Biochemist: The target is a phage tail assembly chaperone from Paracoccaceae: MFNVVTIPKFTRTVKVQVPDGDSHVEQSFKANFQVLSDDKSEGLNWSDIDGIKAFLREAMISADELVDEKNEPVAFSDEIREGLLSLPYVRVALLKTYTLAQVQESVGN

The starting binder is a nanobody, numbered sequentially along its chain: EVQLVESGGGVVQPGGSLRLSCVASRIIFSLNTMAWYRQTPGNQRDWLATITSDGTTLYADSVKGRFTVSRDNAKNTVYLQMNSLRPEDTALYYCRDLLVNYWGQGTLVTVSS

Here is the predicted structure of the unmutated complex.
């Protein structure tokens, strides 16, 4: 039995390579995604960062395990969403995480 | 709009090798995860390999160890190196941009004596 009305949702750990001096440090958070259907992504400009951000704004419904500089929990909000989406290294991590979730892989993935 | 153009297909003998290319335009290629699929007549497209923006690769069991996916972000190109080809690898090969859900037109690979 397949539910034709349900929009698939999934949660993934997003591993982010954050610039730190002359290298990077890995940080992570939990992102709650929804799968976007073709009609919801229609008309996005895929050659423009604003189009990519619009896609991610729709695809990432919320996030958890966010902290501030004092390692204190930060609640997800529209302000936090836009802050995350403004960072190139966060967008790269979100896109990687989202697209890998869409791929059928061999046994053991 | 988005364009993906596959090339490099042809006829080879069993045990031979081919390198497929897929050139992308009208996307921010360096941000996208790319994949290769293949299709035989009357069947669905089968996933073969995926490469992320940072070069992480994943393979289907049927091709693991024989096929290698790679990318050149400066050329907006993803490659599929196919070694130890078998007659069952005969198919139309497609690249796909997993973010945009766009397919190329395909390049034919025929493995026969």
């Amino acid at each position: 039995m397949f539910n034709v009305v349900t929009i698939p949702k999934f949660t993934r750990t997003v591993k982010v390579q954050v610039p730190d001096g002359d290298s990077h440090v890995e940080q992570s958070f939990k992102a709650n995604f929804q799968v976007l259907s073709d009609d919801k992504s229609e008309g996005l400009n895929w050659s423009d960062i604003d189009g990519i951000k619009a896609f991610l704004r729709e695809a990432m419904i919320s996030a958890d395990e966010l902290v501030d500089e004092k390692n204190e929990p930060v609640a997800f909000s529209d302000e936090i969403r836009e802050g995350l989406l403004s960072l190139p290294y966060v967008r790269v991590a979100l896109l990687k995480t989202y697209t890998l979730a869409q791929v059928q892989e061999s046994v053991g993935n | 709009e988005v364009q993906l153009v596959e090339s490099g297909g042809g006829v080879v003998q069993p045990g031979g090798s081919l390198r497929l290319s897929c050139v992308a335009s009208r996307i921010i290629f360096s941000l996208n995860t790319m994949a290769w699929y293949r299709q035989t007549p009357g069947n669905q497209r089968d996933w073969l390999a995926t490469i992320t923006s940072d070069g992480t690769t994943l393979y289907a069991d049927s091709v693991k160890g024989r096929f290698t996916v790679s990318r050149d972000n400066a050329k907006n190109t993803v490659y599929l190196q196919m070694n130890s080809l078998r007659p069952e690898d005969t198919a139309l090969y497609y690249c796909r941009d997993l973010l945009v859900n766009y397919w190329g037109q395909g390049t034919l690979v025929t493995v026969s004596s």

Where does it sit?

Structural biologist: On a mostly helical surface. CDR1 meets the target loop around W46, CDR3 reaches target W46, F55, L95 and T99, and CDR2 lies against target K96 and L100. All structures and binding effects here are computed, not measured, and may be mistaken.

Biochemist: What comes of swapping the binder's I to W at position 27 and Y to H at position 59?

Structural biologist: I27 in CDR1 grazes target W46 and S47, while Y59 in CDR2 has no consistent partner. The variant underperforms in silico, so the starting design remains the current lead. It has no reliable pose to explain why.

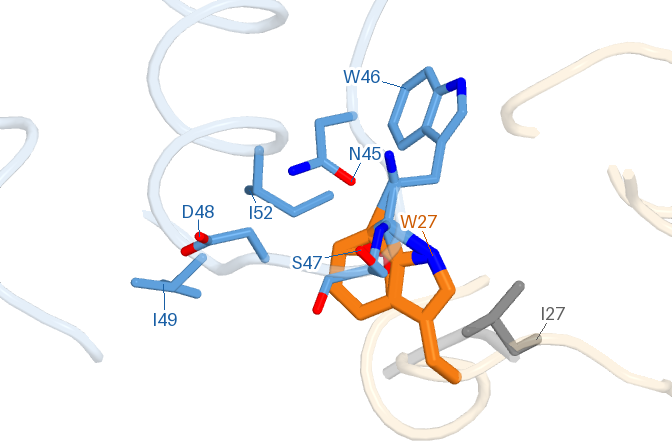
I to W at position 27, with the old side chain gray, the new one orange, and target residues including W46 and S47 blue. Only one of the repeated predictions is pictured each time, with dashes for its possible hydrogen bonds; the description keeps to bonds found in a majority of the models.

Biochemist: And I to P at position 28, T to Y at 50 and T to I at 52?

Structural biologist: I28 in CDR1 shares a backbone hydrogen bond with target W46 and touches S47, D48 and I49. In CDR2, T50 meets target V103, and T52 meets K96 and L100. Predicted affinity decreases sharply, leaving the placement uncertain. Proline may disturb the backbone pairing, though any of these swaps could be responsible.

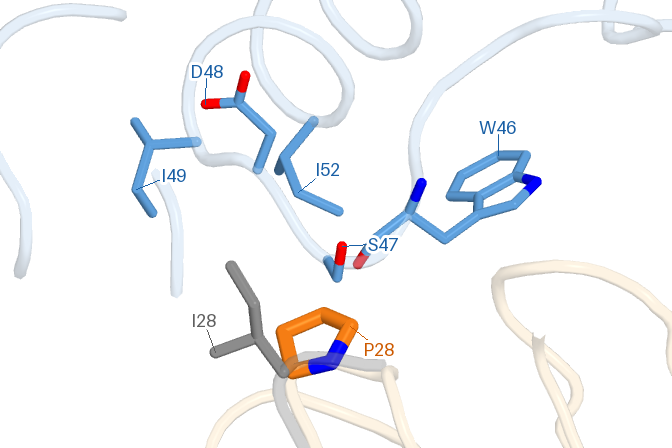
I to P at position 28, overlaid on the earlier pose beside target W46 to I49.

Biochemist: What about I to L at position 28, L to H at 98 and V to W at 100?

Structural biologist: I28 holds the target loop, while CDR3's L98 and V100 rest on target T99 and W46 respectively. This design underperforms badly in silico, without a convincing pose. The altered shapes and polarity may together spoil the fit.

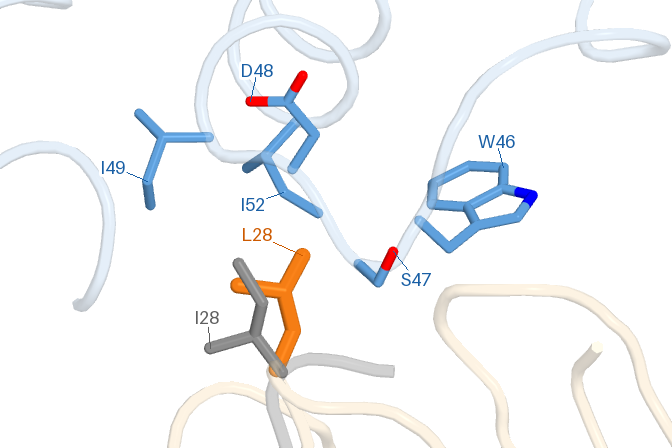
I to L at position 28, overlaid on the earlier pose near target W46 and I49.

Biochemist: How about T to D at position 33, L to K at 58 and V to I at 100?

Structural biologist: T33 in CDR1 hydrogen-bonds to target T99, L58 in CDR2 brushes target L100, and V100 touches target W46. There is a large decrease in predicted affinity and no dependable pose. Burying aspartate's charge could be costly, but that swap isn't isolated.

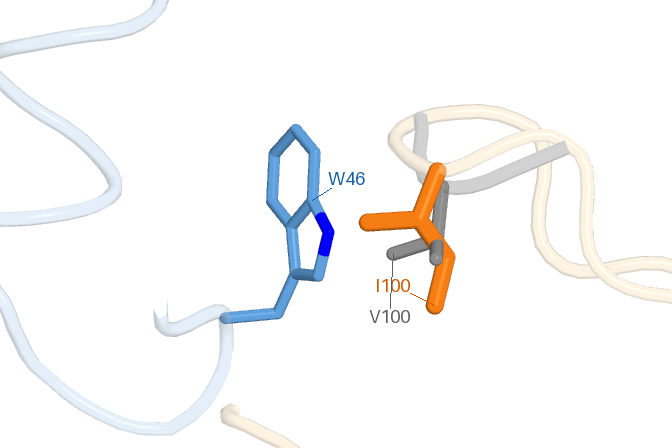
V to I at position 100, overlaid on the earlier pose beside target W46.

Biochemist: Then L to I at position 31, N to Y at 32 and V to P at 100?

Structural biologist: In CDR1, L31 contacts target L95 and N32 has no steady partner; V100 sits against target W46. The combination falls far short, underperforming the current lead in silico. With its placement unresolved, no single swap can be blamed.

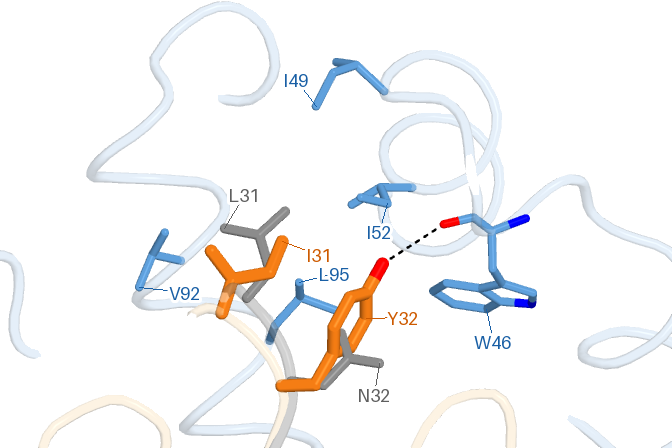
L to I at position 31 and N to Y at 32, near target W46, I52 and L95.

Biochemist: What do S to H at position 53 and L to I at 99 do?

Structural biologist: S53 in CDR2 just reaches target V92, and L99 in CDR3 nestles among target W46, F55, L95 and T99. Predicted affinity increases, making this the current lead. H53 lies against target V92 and K96, while I99 trades target T99 for Y98. Binder N101 gains target D38, and L31 loses target L95. Histidine's larger surface and isoleucine's different branching may both contribute.

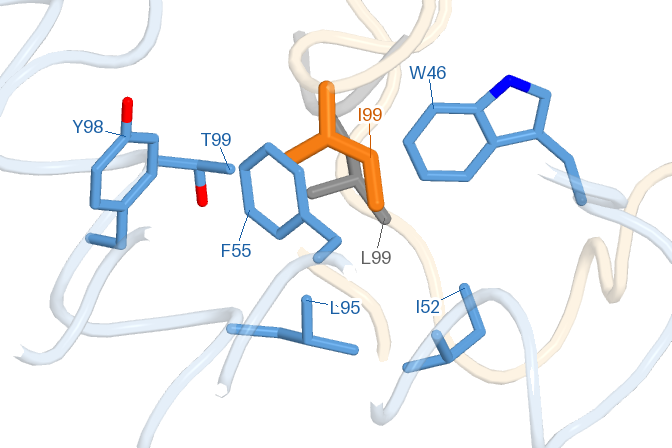
L to I at position 99, among target W46, F55, L95, Y98 and T99.

Biochemist: From there, L to F at position 31?

Structural biologist: L31 now rests on target V92. The swap underperforms heavily in silico, and no trustworthy pose emerges. A rigid ring is perhaps too bulky beside this helix.

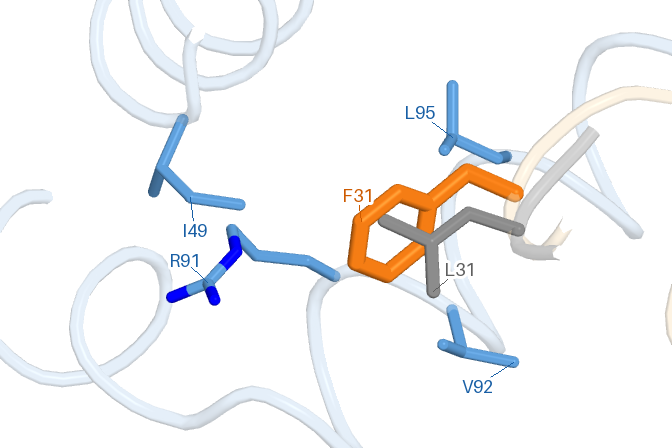
L to F at position 31, near target I49, R91, V92 and L95.

Biochemist: And L to R at position 98?

Structural biologist: L98 covers target T99 and V103. Predicted affinity decreases steeply. The binding geometry is uncertain, but a long, charged side chain probably suits this largely nonpolar patch poorly.

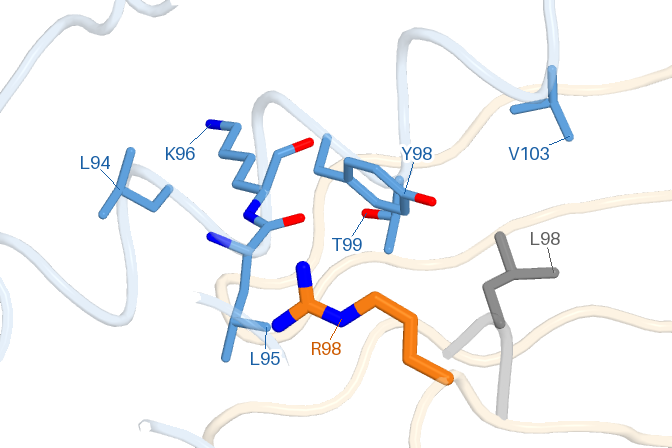
L to R at position 98, overlaid on the earlier pose near target T99 and V103.

Biochemist: What happens with V to G at position 100?

Structural biologist: V100 leans on target W46. In silico, glycine underperforms by a wide margin and gives no clear pose. It likely sacrifices packing against the indole ring while loosening CDR3.

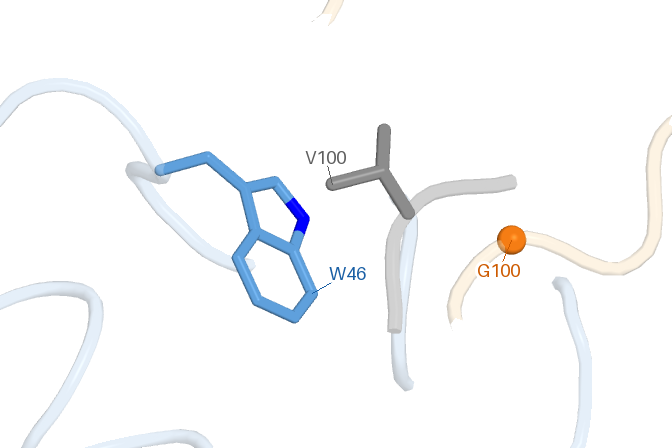
V to G at position 100, beside target W46.

Biochemist: How does the round with R to T at position 26, I to Y at 27 and L to H at 98 go?

Structural biologist: In the current lead, CDR1's R26 makes a backbone hydrogen bond with target S47, I27 touches target W46, and L98 meets target T99 and V103. Predicted affinity decreases greatly, with no reliable placement. Losing leucine is a plausible cause, given the arginine result, though the CDR1 swaps may matter too.

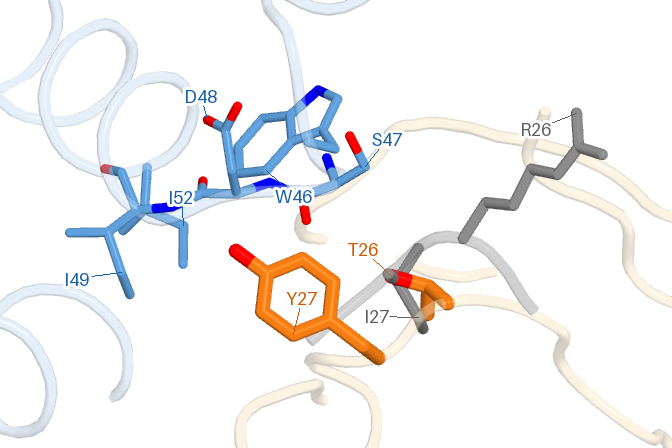
I to Y at position 27 and R to T at 26, near target W46 and S47.

Biochemist: And R to N at position 26 with N to E at 101?

Structural biologist: R26 pairs with the backbone of target S47, and N101 in CDR3 hydrogen-bonds to target D38. The pair strongly underperforms in silico. No pose is convincing, but glutamate beside that aspartate could cause charge repulsion.

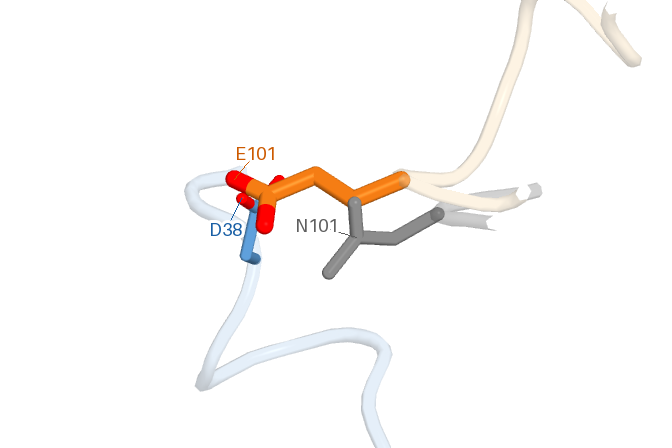
N to E at position 101, overlaid on the earlier pose beside target D38.

Biochemist: What about L to M at position 31, I to V at 99 and V to P at 100?

Structural biologist: L31 touches target V92; I99 meets target W46, F55, L95 and Y98; V100 also meets W46. This variant outperforms the current lead in silico and replaces it. The pose shifts: M31 spans target I52, R91, V92 and L95, V99 contacts target F55, Y98 and T99, and P100 keeps W46. Binder I28 gains target I52. Lost are V2's contact with target W46, T33's hydrogen bond to target T99, and framework W47's contact with target V103. Flexible methionine may fill the space between helices while proline steadies CDR3, but their effects can't be separated.

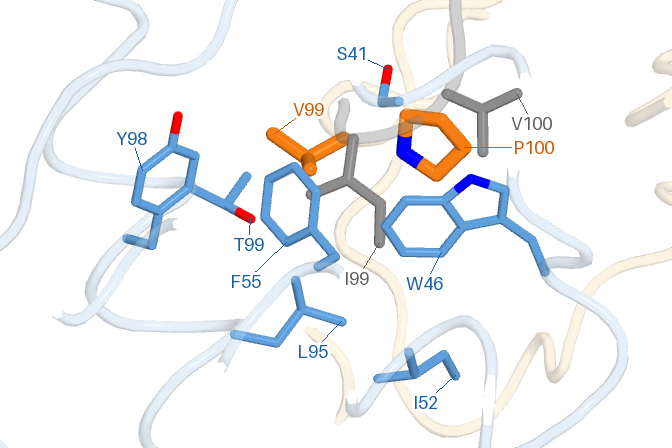
I to V at position 99 and V to P at 100, near target W46, F55, Y98 and T99.

Biochemist: Next, I to S at position 27, T to W at 52 and V to D at 99?

Structural biologist: I27 skims target W46 and S47, T52 meets target K96 and L100, and V99 sits against target F55, Y98 and T99. Predicted affinity decreases drastically. The binder adopts a different pose, with S27 lacking a steady partner and D99 against target P88 and Y89. W52 touches target W46 and K96 and hydrogen-bonds to the backbone of V92. Aspartate may be unwelcome in the aromatic patch, and tryptophan's bulk could also force the move.

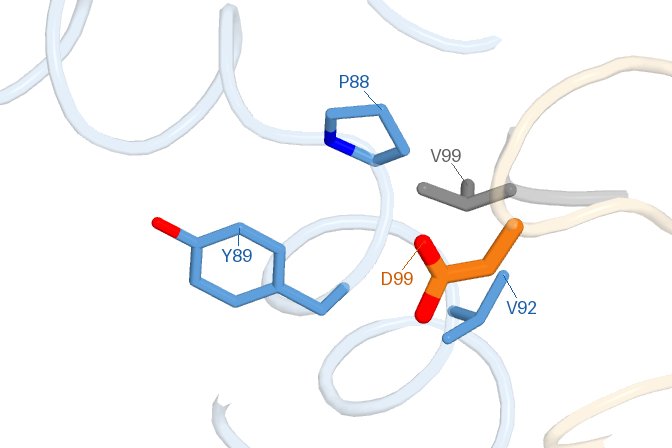
V to D at position 99, with the old binder overlaid on the new pose near target P88, Y89 and V92.

Biochemist: And R to K at position 26, I to F at 27 and R to L at 96?

Structural biologist: R26 and I27 only brush target W46 and S47, as CDR3's R96 does target V103. The design underperforms severely in silico and can't be placed with confidence. Such light contacts don't explain the loss.

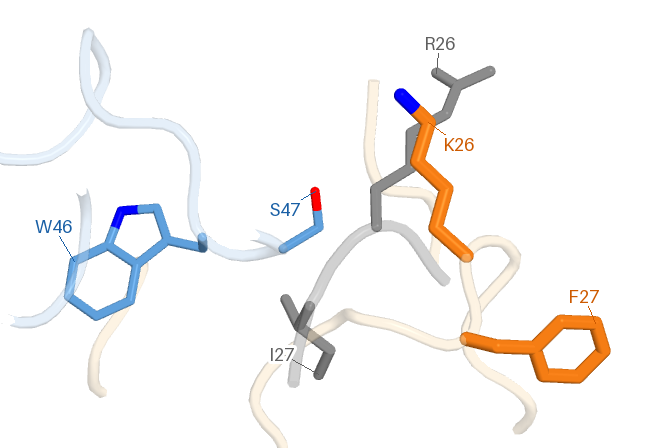
I to F at position 27 and R to K at 26, overlaid on the earlier pose beside target W46 and S47.

Biochemist: What does N to G at position 101 do?

Structural biologist: N101 rests against target D38 and hydrogen-bonds to it. Predicted affinity decreases. G101 merely grazes target E42, although V99 picks up target W46 and P100 picks up S41. Those gains apparently don't repay the lost polar contact.

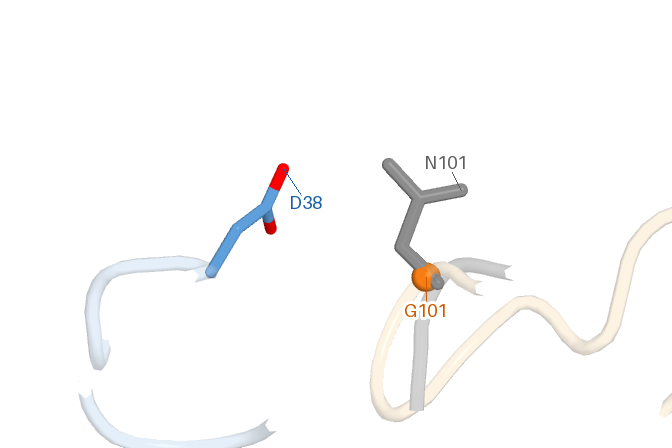
N to G at position 101, beside target D38.

Biochemist: How about R to P at position 26, T to S at 33 and T to N at 52?

Structural biologist: R26 lightly touches the target loop, T33 meets target T99, and T52 meets target K96 and L100. A large decrease in predicted affinity follows, with no settled pose. Losing the threonine methyl groups might weaken packing, or proline might distort CDR1.

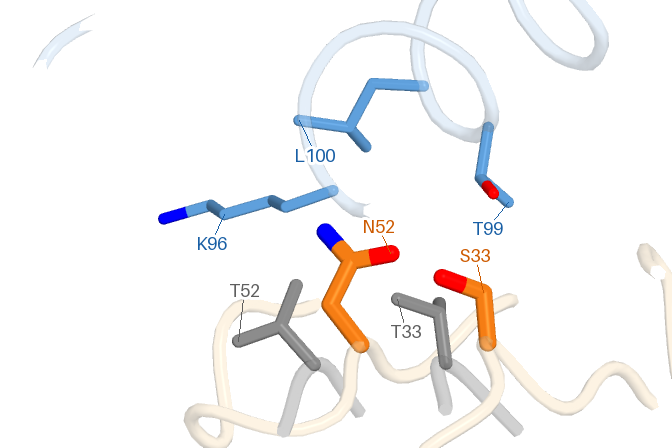
T to N at position 52 and T to S at 33, near target K96, T99 and L100.

Biochemist: And N to F at position 32?

Structural biologist: N32 scarcely reaches target L95. Phenylalanine outperforms it in silico and joins the current lead. F32 lies against target W46, I52 and L95; binder V2 regains W46, while M31 loses target R91. The ring probably fills an underused hydrophobic space. Tyrosine here underperforms in the earlier combination, which could reflect its hydroxyl, its companion swaps or the different parent design.

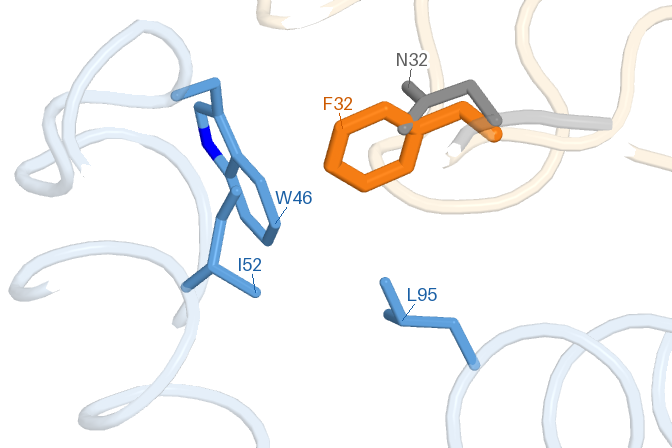
N to F at position 32, among target W46, I52 and L95.

Biochemist: What about R to T at position 26, T to L at 33 and P to W at 100?

Structural biologist: R26 grazes target W46 and S47, T33 touches target T99, and P100 sits on target W46. Predicted affinity decreases markedly, and the pose is unresolved. The larger side chains at 33 and 100 may crowd the interface.

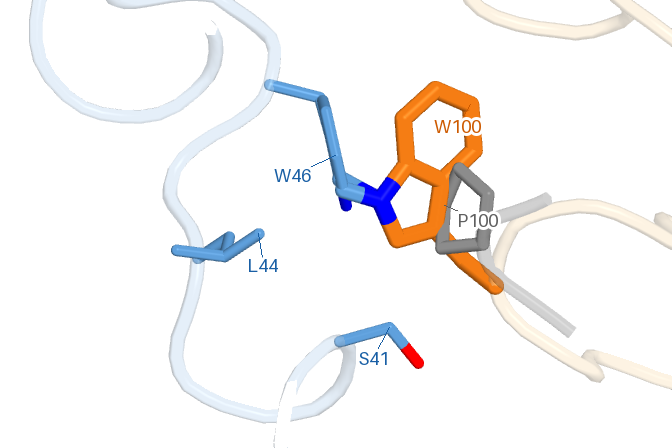
P to W at position 100, near target S41, L44 and W46.

Biochemist: And I to S at position 28?

Structural biologist: I28 has its backbone bond to target W46 and contacts S47, D48, I49 and I52. Serine underperforms greatly in silico. S28 keeps no stable contact, and binder V2 and I27 both lose target W46. Isoleucine's packing probably holds the backbone where it can pair with the target loop.

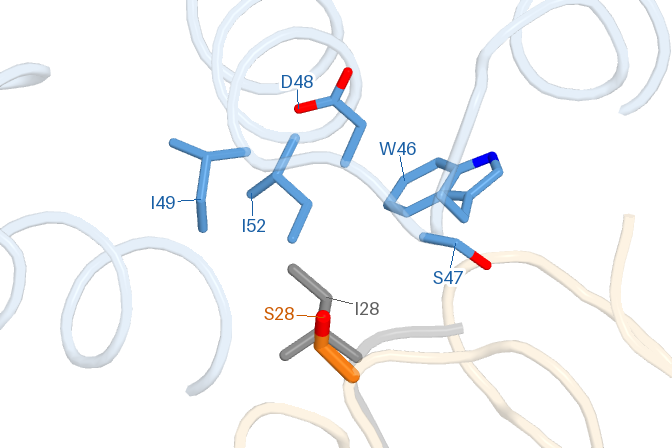
I to S at position 28, beside target W46, S47, D48, I49 and I52.

Biochemist: Which design comes out best overall?

Structural biologist: The one carrying M31, F32, H53, V99 and P100, which far outperforms the starting nanobody in silico: EVQLVESGGGVVQPGGSLRLSCVASRIIFSMFTMAWYRQTPGNQRDWLATITHDGTTLYADSVKGRFTVSRDNAKNTVYLQMNSLRPEDTALYYCRDLVPNYWGQGTLVTVSS

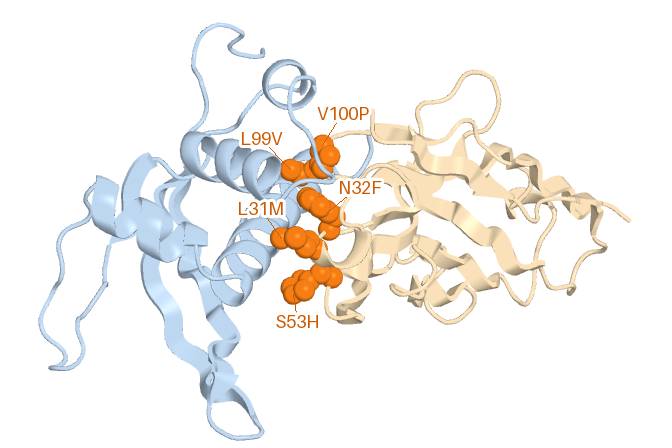
The whole final complex, with the target pale blue, the binder pale orange and the side chains that differ from the start as orange spheres.

Biochemist: So what does this target want from a binder?

Structural biologist: The predictions favor closely fitted hydrophobic side chains around target W46 and the neighboring helices. In CDR1, that means I28 with its backbone hydrogen bond, flexible M31 and aromatic F32. In CDR3, it means L98 against target T99 and V103, compact V99 against target F55 and Y98, and P100 against target W46.

Around that core, they favor polar partners: binder N101 bonding to target D38, D54 forming a salt bridge with target K96, and H53, T52 and T33 lying along the helix. Support is clearest for I28, F32, L98 and N101, where single swaps isolate the effect; M31, H53, V99 and P100 arrive only in combinations.

They disfavor serine at binder position 28, phenylalanine at 31, arginine at 98 and glycine at 100 or 101. Acidic residues at 33, 99 or 101 and tryptophan at 100 also look risky, though that evidence comes only from combined swaps.